How can a small protein cover exposed hydrophobic side chains while also satisfying the backbone groups and charges among them? This site on a DUF3221 domain-containing protein from Halalkalibacter poses that problem, with a strand edge, a leucine-rich helix, an aromatic patch and several polar loops. The binder is a 75-residue minibinder. All structures here are computed, so every effect on binding is a prediction and not a measurement.

Target sequence: MVLCLSLVLLKNYDTEKLDNPTDFFNGGDFEGYAVKTEGNSILITNNISGDNMGVWLSSTEPITIELGQYVRVWYKNNQALGSSPAKAELDRFEMINENNYSNSALTYDKAIQKALKEIENNDQFQAPVIKSIIYDDVTNTWSIEVGRMQNDYSITINVDDQN

Starting binder: MAERHTFELEDGRTITLLIFFKPDGTKDVFYTIKDDDTGDVLDAGVAIVDDDTNLEDVFPPDIAEAFIFAMRARQ

Modelled complex:
Amino acid sequence: MVLCLSLVLLKNYDTEKLDNPTDFFNGGDFEGYAVKTEGNSILITNNISGDNMGVWLSSTEPITIELGQYVRVWYKNNQALGSSPAKAELDRFEMINENNYSNSALTYDKAIQKALKEIENNDQFQAPVIKSIIYDDVTNTWSIEVGRMQNDYSITINVDDQN
Amino acid sequence: MAERHTFELEDGRTITLLIFFKPDGTKDVFYTIKDDDTGDVLDAGVAIVDDDTNLEDVFPPDIAEAFIFAMRARQ
Repeated sequence: MVLCLSLVLLKNYDTEKLDNPTDFFNGGDFEGYAVKTEGNSILITNNISGDNMGVWLSSTEPITIELGQYVRVWYKNNQALGSSPAKAELDRFEMINENNYSNSALTYDKAIQKALKEIENNDQFQAPVIKSIIYDDVTNTWSIEVGRMQNDYSITINVDDQN
Repeated sequence: MAERHTFELEDGRTITLLIFFKPDGTKDVFYTIKDDDTGDVLDAGVAIVDDDTNLEDVFPPDIAEAFIFAMRARQ
């Protein structure tokens, strides 16, 4: 008998069911915002569950996903590598067509692109996580909360709603 | 359906499993190991598992043990 004994260190165990969980990625293997590219790979992140999650997706074909776009993705061979961050090969994706927040000049993806550009040279945000997006139609300003995979630190980036 | 399972360890680490139960019987398991003092993520990953998966092939040992514990605790 082999016991997995690291849990002899167990101090506390808790479980929580997440709201509306039946199809969390709406049929996909993952979904989230495209936040970074490296070579033929793109990093998709989300904070849907309240936890920062991310997957690097590679492809042998050109990836047409643009930064800021929200996508639903499927892994080739339904496989992902348990690495930090996780890695998978992209099989296919769907663009989730989330239209502009009423009467904004920017689409949400363009607002996110501007926010990501503000942190592109900040080494504290090498794996950014888009945690929230709020458009204020009184001030015509986007408030985009950007976290990171490393811990709970986040900042809010304000983007003026103009081209 | 999704569940978060949290394991606080005496050595100052916290393991979190975020488990998505899919209709076909497979499970997508996202995991983190965090340092309790700093809040930094020491390790993280994802694996897709079913009843036939050899957990040692897809998880670090501590995560495999946590997953087994979580599955037993649900029964």

Each mutant is made from, and compared with, the working design, meaning the best one so far. All changes are in the binder.

What happens with Phe30 to Trp, in the binder's third strand, where the phenyl ring lies against target Phe25, Phe30 and Met53? The mutant ranks better and becomes the working design. The indole keeps target Phe30 and Met53 and trades Phe25 for Val55, so the larger ring may fill this hydrophobic patch more fully. The gain comes despite the loss of hydrogen bonds from binder Ala44 to target Ser84 and from binder Glu65 to target Ser6.

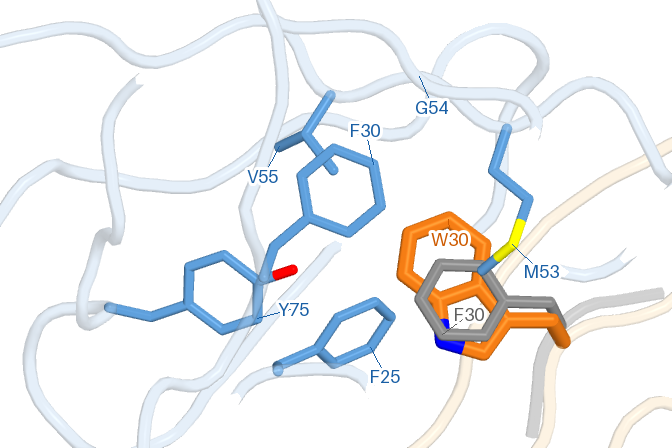
Phe30 to Trp, with the old side chain in gray, the new one in orange, and target residues including Phe25, Phe30, Met53 and Val55 in blue. Each close-up shows one of several predicted models, with close polar atoms joined by dashes; the text goes by what most predictions agree on, which may be fewer bonds.

Binder Glu10, in a loop, bonds to the backbone of target Leu9 and touches both that residue and Lys11. What does Glu10 to Leu do? It ranks about the same and is not kept. Leucine makes the same contacts, which suggests that they do not depend on a carboxylate.

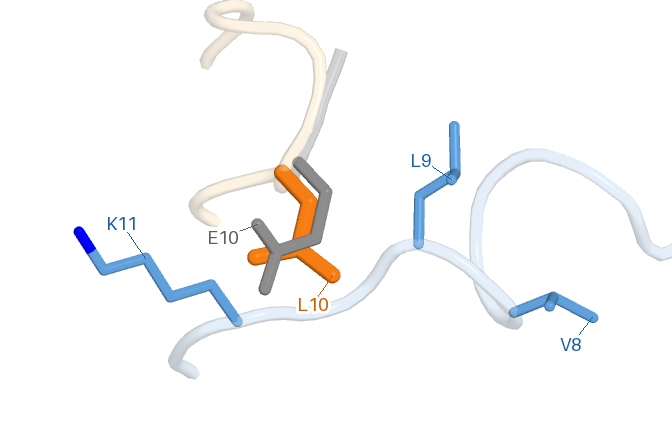
Glu10 to Leu beside target Val8, Leu9 and Lys11.

How does Asp62 to Glu fare, at a helix position with no lasting target contact in the working design? The predicted effect is neutral, so aspartate stays. The longer side chain reaches target Cys4, but this contact alone seems to be worth little.

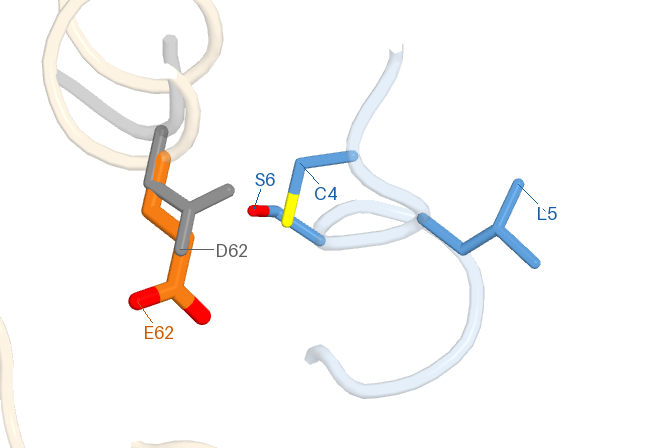
Asp62 to Glu near target Cys4, Leu5 and Ser6.

What if Glu3 to Asp and Leu9 to Lys, in the first strand, join Glu65 to Gln in the helix? On the target, the first of these positions touches Lys17, the second Leu9 and Leu10, and the third Cys4. The ranking hardly moves, and none is adopted. The new side chains only graze the target, and some nonpolar contacts lapse elsewhere. Binder Arg4 and His5 gain hydrogen bonds to target Thr15, which may compensate.

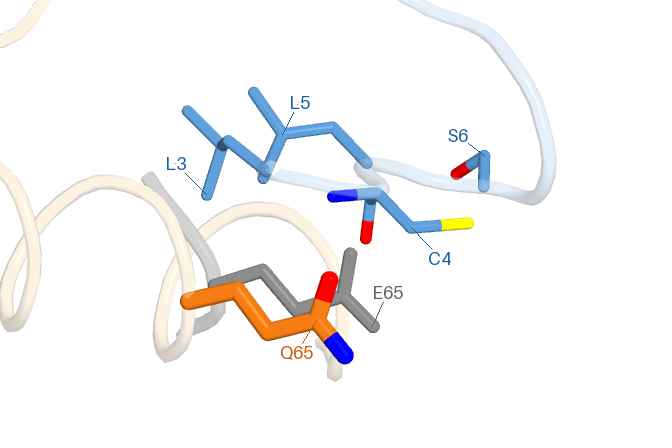
Glu65 to Gln with target Leu3, Cys4, Leu5 and Ser6.

Binder His5 hydrogen-bonds to target Tyr13 and rests against it and Thr15, while binder Ala44, in the fourth strand, merely brushes target Ser83 and Ser84. What comes of combining His5 to Asn and Ala44 to Gly with Asp62 to Glu? This mutant outperforms the working design in silico, and all three changes are carried forward.

Asn5 hydrogen-bonds to target Tyr13 and Thr15, Gly44 pairs with the backbone of target Ser83, and Glu62 meets target Cys4. An amide can both donate and accept hydrogen bonds, and glycine may let the backbones approach more closely. Since Asp62 to Glu was neutral alone, the other two are likelier sources of the gain, though neither is isolated.

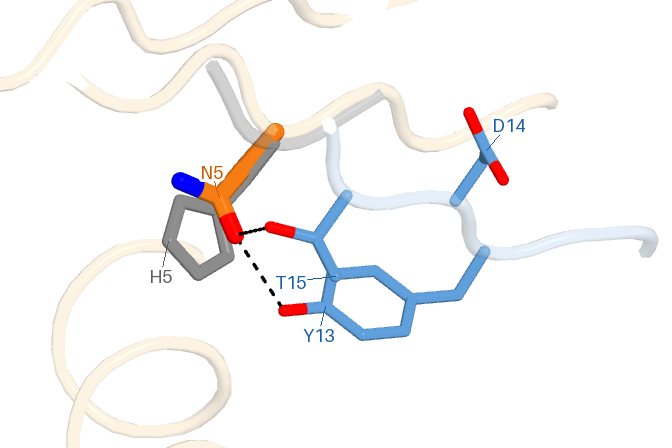
His5 to Asn alongside target Tyr13, Asp14 and Thr15.

What follows from Phe69 to Leu, where the binder's helix sets a ring among target Leu7, Leu10 and Tyr13? The mutant ranks worse. Leucine retains only a glancing contact with target Leu10. It is still hydrophobic, but probably lacks the reach and flat face needed to span this cluster.

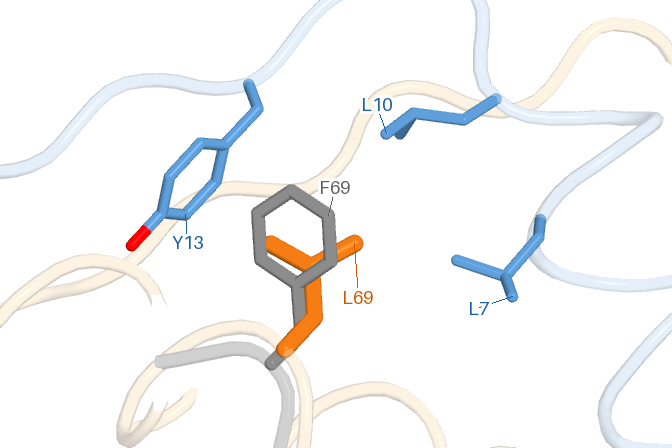
Phe69 to Leu among target Leu7, Leu10 and Tyr13.

Binder Gly44 now bonds to the backbone of target Ser83. How does Gly44 to Ser compare? The predicted effect is negative. Serine bonds to target Ser84 instead, and binder Val46 gains a backbone bond to target Gly82. Even a small side chain seems to shift the strand into a less favorable pairing with this loop.

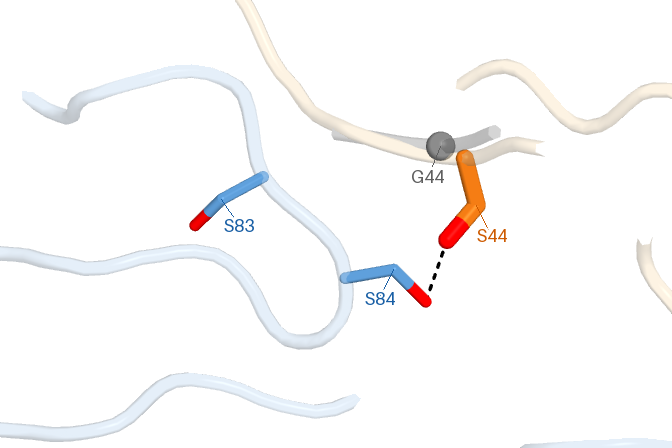
Gly44 to Ser next to target Ser83 and Ser84.

What is the result of Asn5 to Met, Trp30 to Leu and Glu62 to Asn together? The old residues engage, in turn, target Tyr13 and Thr15, target Phe30 and Met53, and target Cys4. The mutant ranks far worse, and it cannot be placed on the target with confidence. Losing the amide's hydrogen bonds along with the large ring is a plausible cause, but the blame cannot be divided.

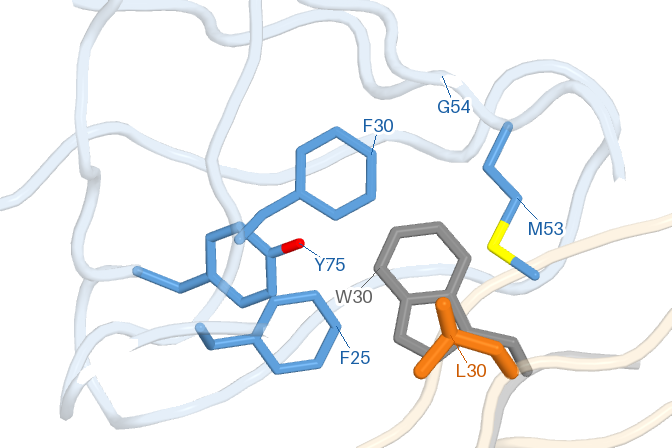
Trp30 to Leu with target Phe25, Phe30, Met53, Gly54 and Tyr75.

In the first strand, binder Ala2 contacts target Leu18 and Phe24, and binder Glu3 skims target Thr15 through Lys17. Binder Arg4 forms salt bridges with target Glu16 and Asp51, lies against Leu18, and bonds to the backbones of Glu16 and Ser49. What do Ala2 to Val, Glu3 to Leu and Arg4 to Ser do jointly? The predicted effect is strongly negative, and no reliable bound arrangement emerges. Serine is too short to reproduce arginine's network and has no charge, although the neighboring changes may also contribute.

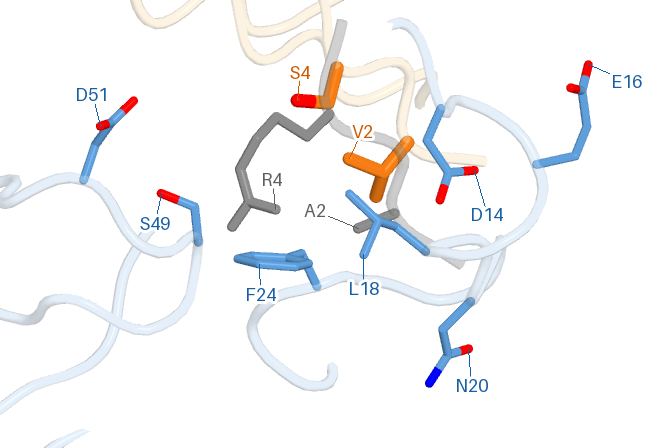
Arg4 to Ser and Ala2 to Val near target Glu16, Leu18, Phe24, Ser49 and Asp51.

How about Leu18 to Tyr, in the binder's second strand, where leucine touches the target's own Leu18, Asp51 and Met53? It underperforms in silico. Tyrosine keeps those neighbors, reaches target Ser49 and hydrogen-bonds to target Asp51, whose salt bridge switches from binder Arg4 to binder Lys34. The new bond may cost more than it gains by disturbing the arginine.

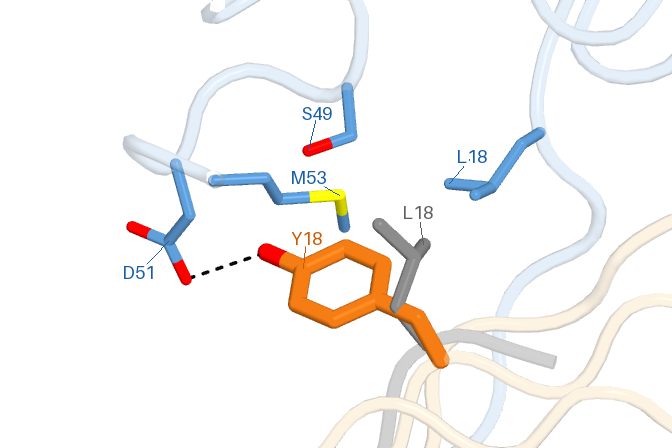
Binder Leu18 to Tyr facing target Leu18, Ser49, Asp51 and Met53.

Binder Asp28, in the third strand, sits near the like charge of target Asp29, and binder Glu65 touches target Cys4 and Leu7. What if Asp28 to Arg and Glu65 to Leu accompany Arg4 to Ile, at the position bridging target Glu16 and Asp51? The mutant ranks far worse. Arg28 forms salt bridges with target Asp23 and Asp29, and Leu65 moves to target Leu5. Ile4 keeps the backbone pairing and the contact with target Leu18, but loses the salt bridges and the bond to target Ser49. Those losses may outweigh the repaired charge pairing, though no change is isolated.

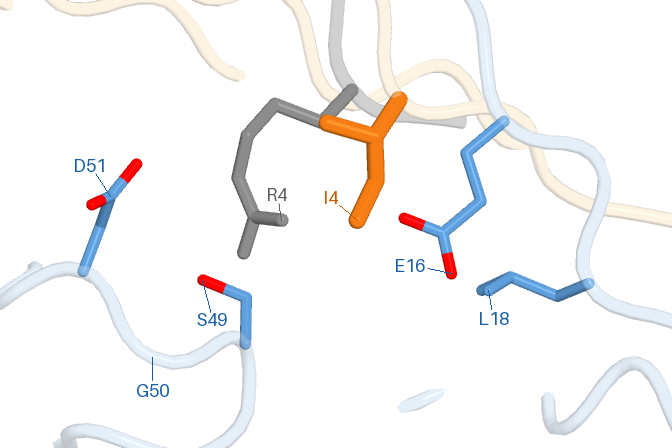
Arg4 to Ile amid target Glu16, Leu18, Ser49 and Asp51.

What is the effect of Glu8 to Ile, at a first-strand position that pairs with the backbones of target Lys11 and Asn12 and leans on the latter? The mutant ranks level with the working design and is set aside. Isoleucine preserves these interactions and adds contact with target Lys11. The backbone appears to do most of the work here.

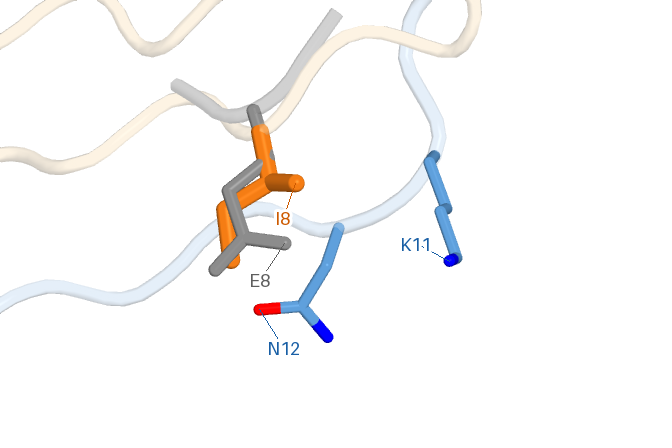
Glu8 to Ile opposite target Lys11 and Asn12.

Binder Val41, in a loop, touches target Gln150 and bonds to its backbone, while binder Gly45 pairs with target Ser83. How do Val41 to Asn and Gly45 to Gln fare with Glu65 to His, at the position touching target Cys4 and Leu7? Together they rank worse. Asn41 turns to target Ser84, Gln45 bonds to target Asp29, Tyr75 and Ala80, and His65 scarcely reaches target Leu5. The new polar contacts apparently fail to repay what is lost, but no single change can be blamed.

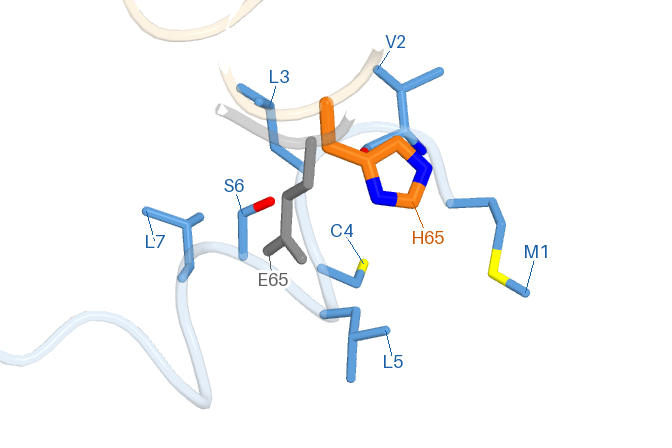
Glu65 to His beside target Met1 through Leu7.

Does Arg13 to Ser, at a second-strand position without persistent target contact, alter the ranking? Not appreciably, so arginine remains. Serine is equally unengaged, and a lost contact between binder Leu9 and target Leu9 carries no evident cost.

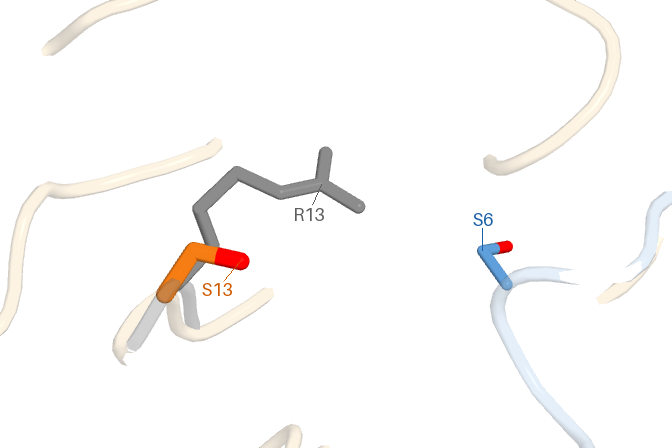
Arg13 to Ser with target Ser6.

What do Glu3 to Gln, Gly44 to Phe and Glu65 to Phe produce? The old residues respectively skim target Thr15 through Lys17, pair with target Ser83, and touch target Cys4 and Leu7. The mutant underperforms in silico by a wide margin. Gln3 remains peripheral, Phe65 keeps only target Leu7, and Phe44 lies against target Pro85 and Met149 without the Ser83 bond. This fits a preference for glycine at binder position 44, as serine suggested, although the other changes may add to the damage.

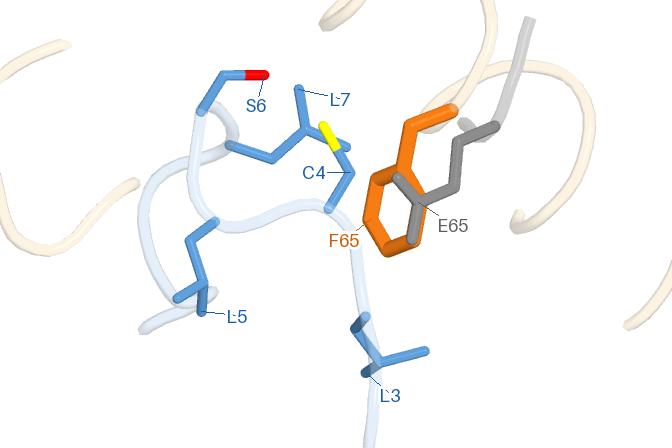
Glu65 to Phe along target Leu3 through Leu7.

Binder Asp40 hydrogen-bonds from a loop to target Asn151. What does Asp40 to Asn bring? The predicted effect is neutral, and the change is not retained. The bond survives, suggesting that it needs no charge, and binder Trp30 picks up a contact with target Gly54 without apparent benefit.

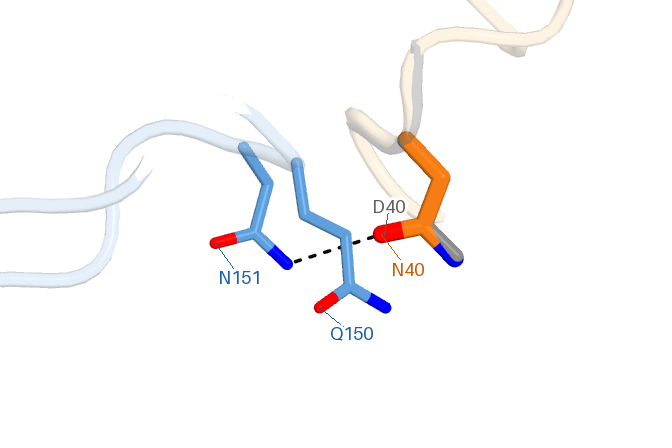
Asp40 to Asn by target Gln150 and Asn151.

Where does Glu8 to Gln land, at the position paired with target Lys11 and Asn12? It ranks about the same, leaving the working design unaltered. The backbone bonds and the contact with target Asn12 persist. Acidic, polar and hydrophobic side chains all serve here, as expected if main-chain pairing dominates.

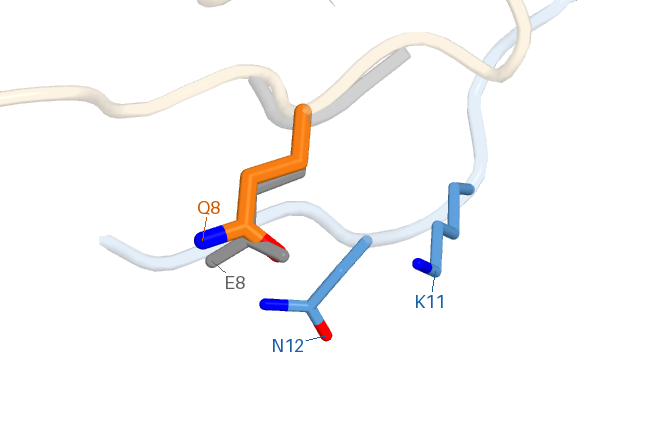
Glu8 to Gln across from target Lys11 and Asn12.

What about Arg4 to Lys, at the bridge between target Glu16 and Asp51, with Glu62 to Pro and Ala73 to Val, at helix positions touching target Cys4 and Tyr13 respectively? The predicted effect is negative. Lysine keeps the backbone pairing and the salt bridge to target Asp51, but loses the side-chain interactions with target Glu16, Leu18 and Ser49. Pro62 leaves target Cys4, while Val73 still meets target Tyr13. An amine probably cannot replace arginine's broad guanidinium group, though proline may also disturb the helix.

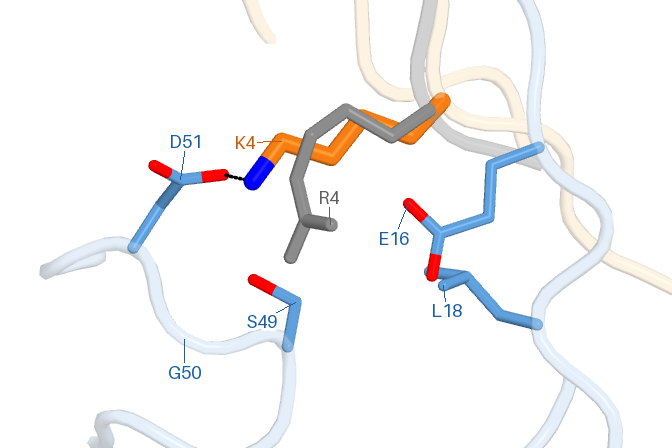
Arg4 to Lys among target Glu16, Leu18, Ser49 and Asp51.

How does Arg13 to Gln compare, given that this binder arginine has no regular partner on the target? The ranking is essentially unchanged, and the mutant is not kept. Like serine, glutamine finds no lasting contact and the two chains' Leu9 residues part, so position 13 seems to lie outside the interface.

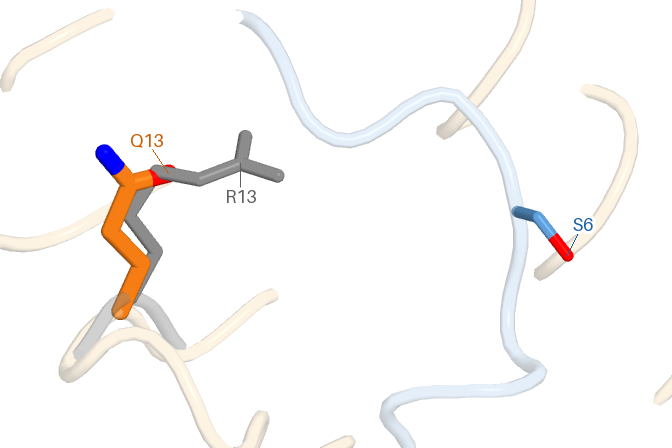
Arg13 to Gln with target Ser6.

The best design overall carries Phe30 to Trp, His5 to Asn, Ala44 to Gly and Asp62 to Glu. It ranks far better than the start, and its interface is predicted with confidence.

Final binder: MAERNTFELEDGRTITLLIFFKPDGTKDVWYTIKDDDTGDVLDGGVAIVDDDTNLEDVFPPEIAEAFIFAMRARQ

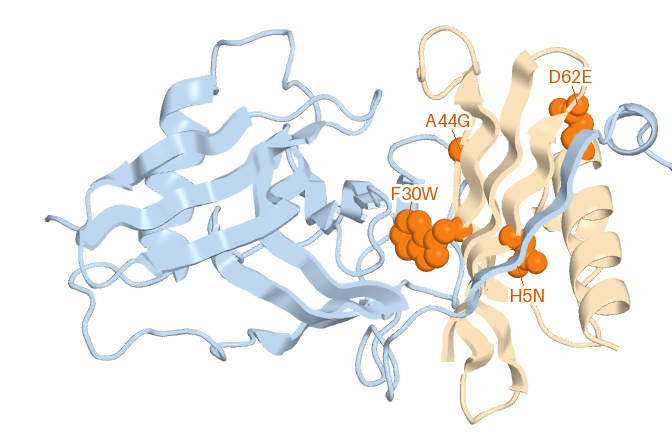
The whole final complex, with the target in pale blue, the binder in pale orange, and side chains that differ from the start as orange spheres.

The predictions favor a binder whose first strand and following loop pair with the target backbone from Leu9 to Leu18. Along that strand they favor arginine at position 4, linking target Glu16, Ser49 and Asp51, and probably asparagine at position 5 for target Tyr13 and Thr15. Both inferences rest on combined changes. Single changes support large aromatic rings: binder Trp30 against target Phe30 and Met53, and binder Phe69 across target Leu7, Leu10 and Tyr13. They also support leucine over tyrosine at binder position 18, and glycine at position 44, which joins binder Gly45 in pairing with target Ser83.

Binder positions 8, 10, 13 and 40 tolerate the replacements tried. The predictions disfavor shrinking the aromatic anchors, adding bulk beside target Ser83, and gaining a new hydrogen bond or salt bridge at the expense of the network around binder Arg4.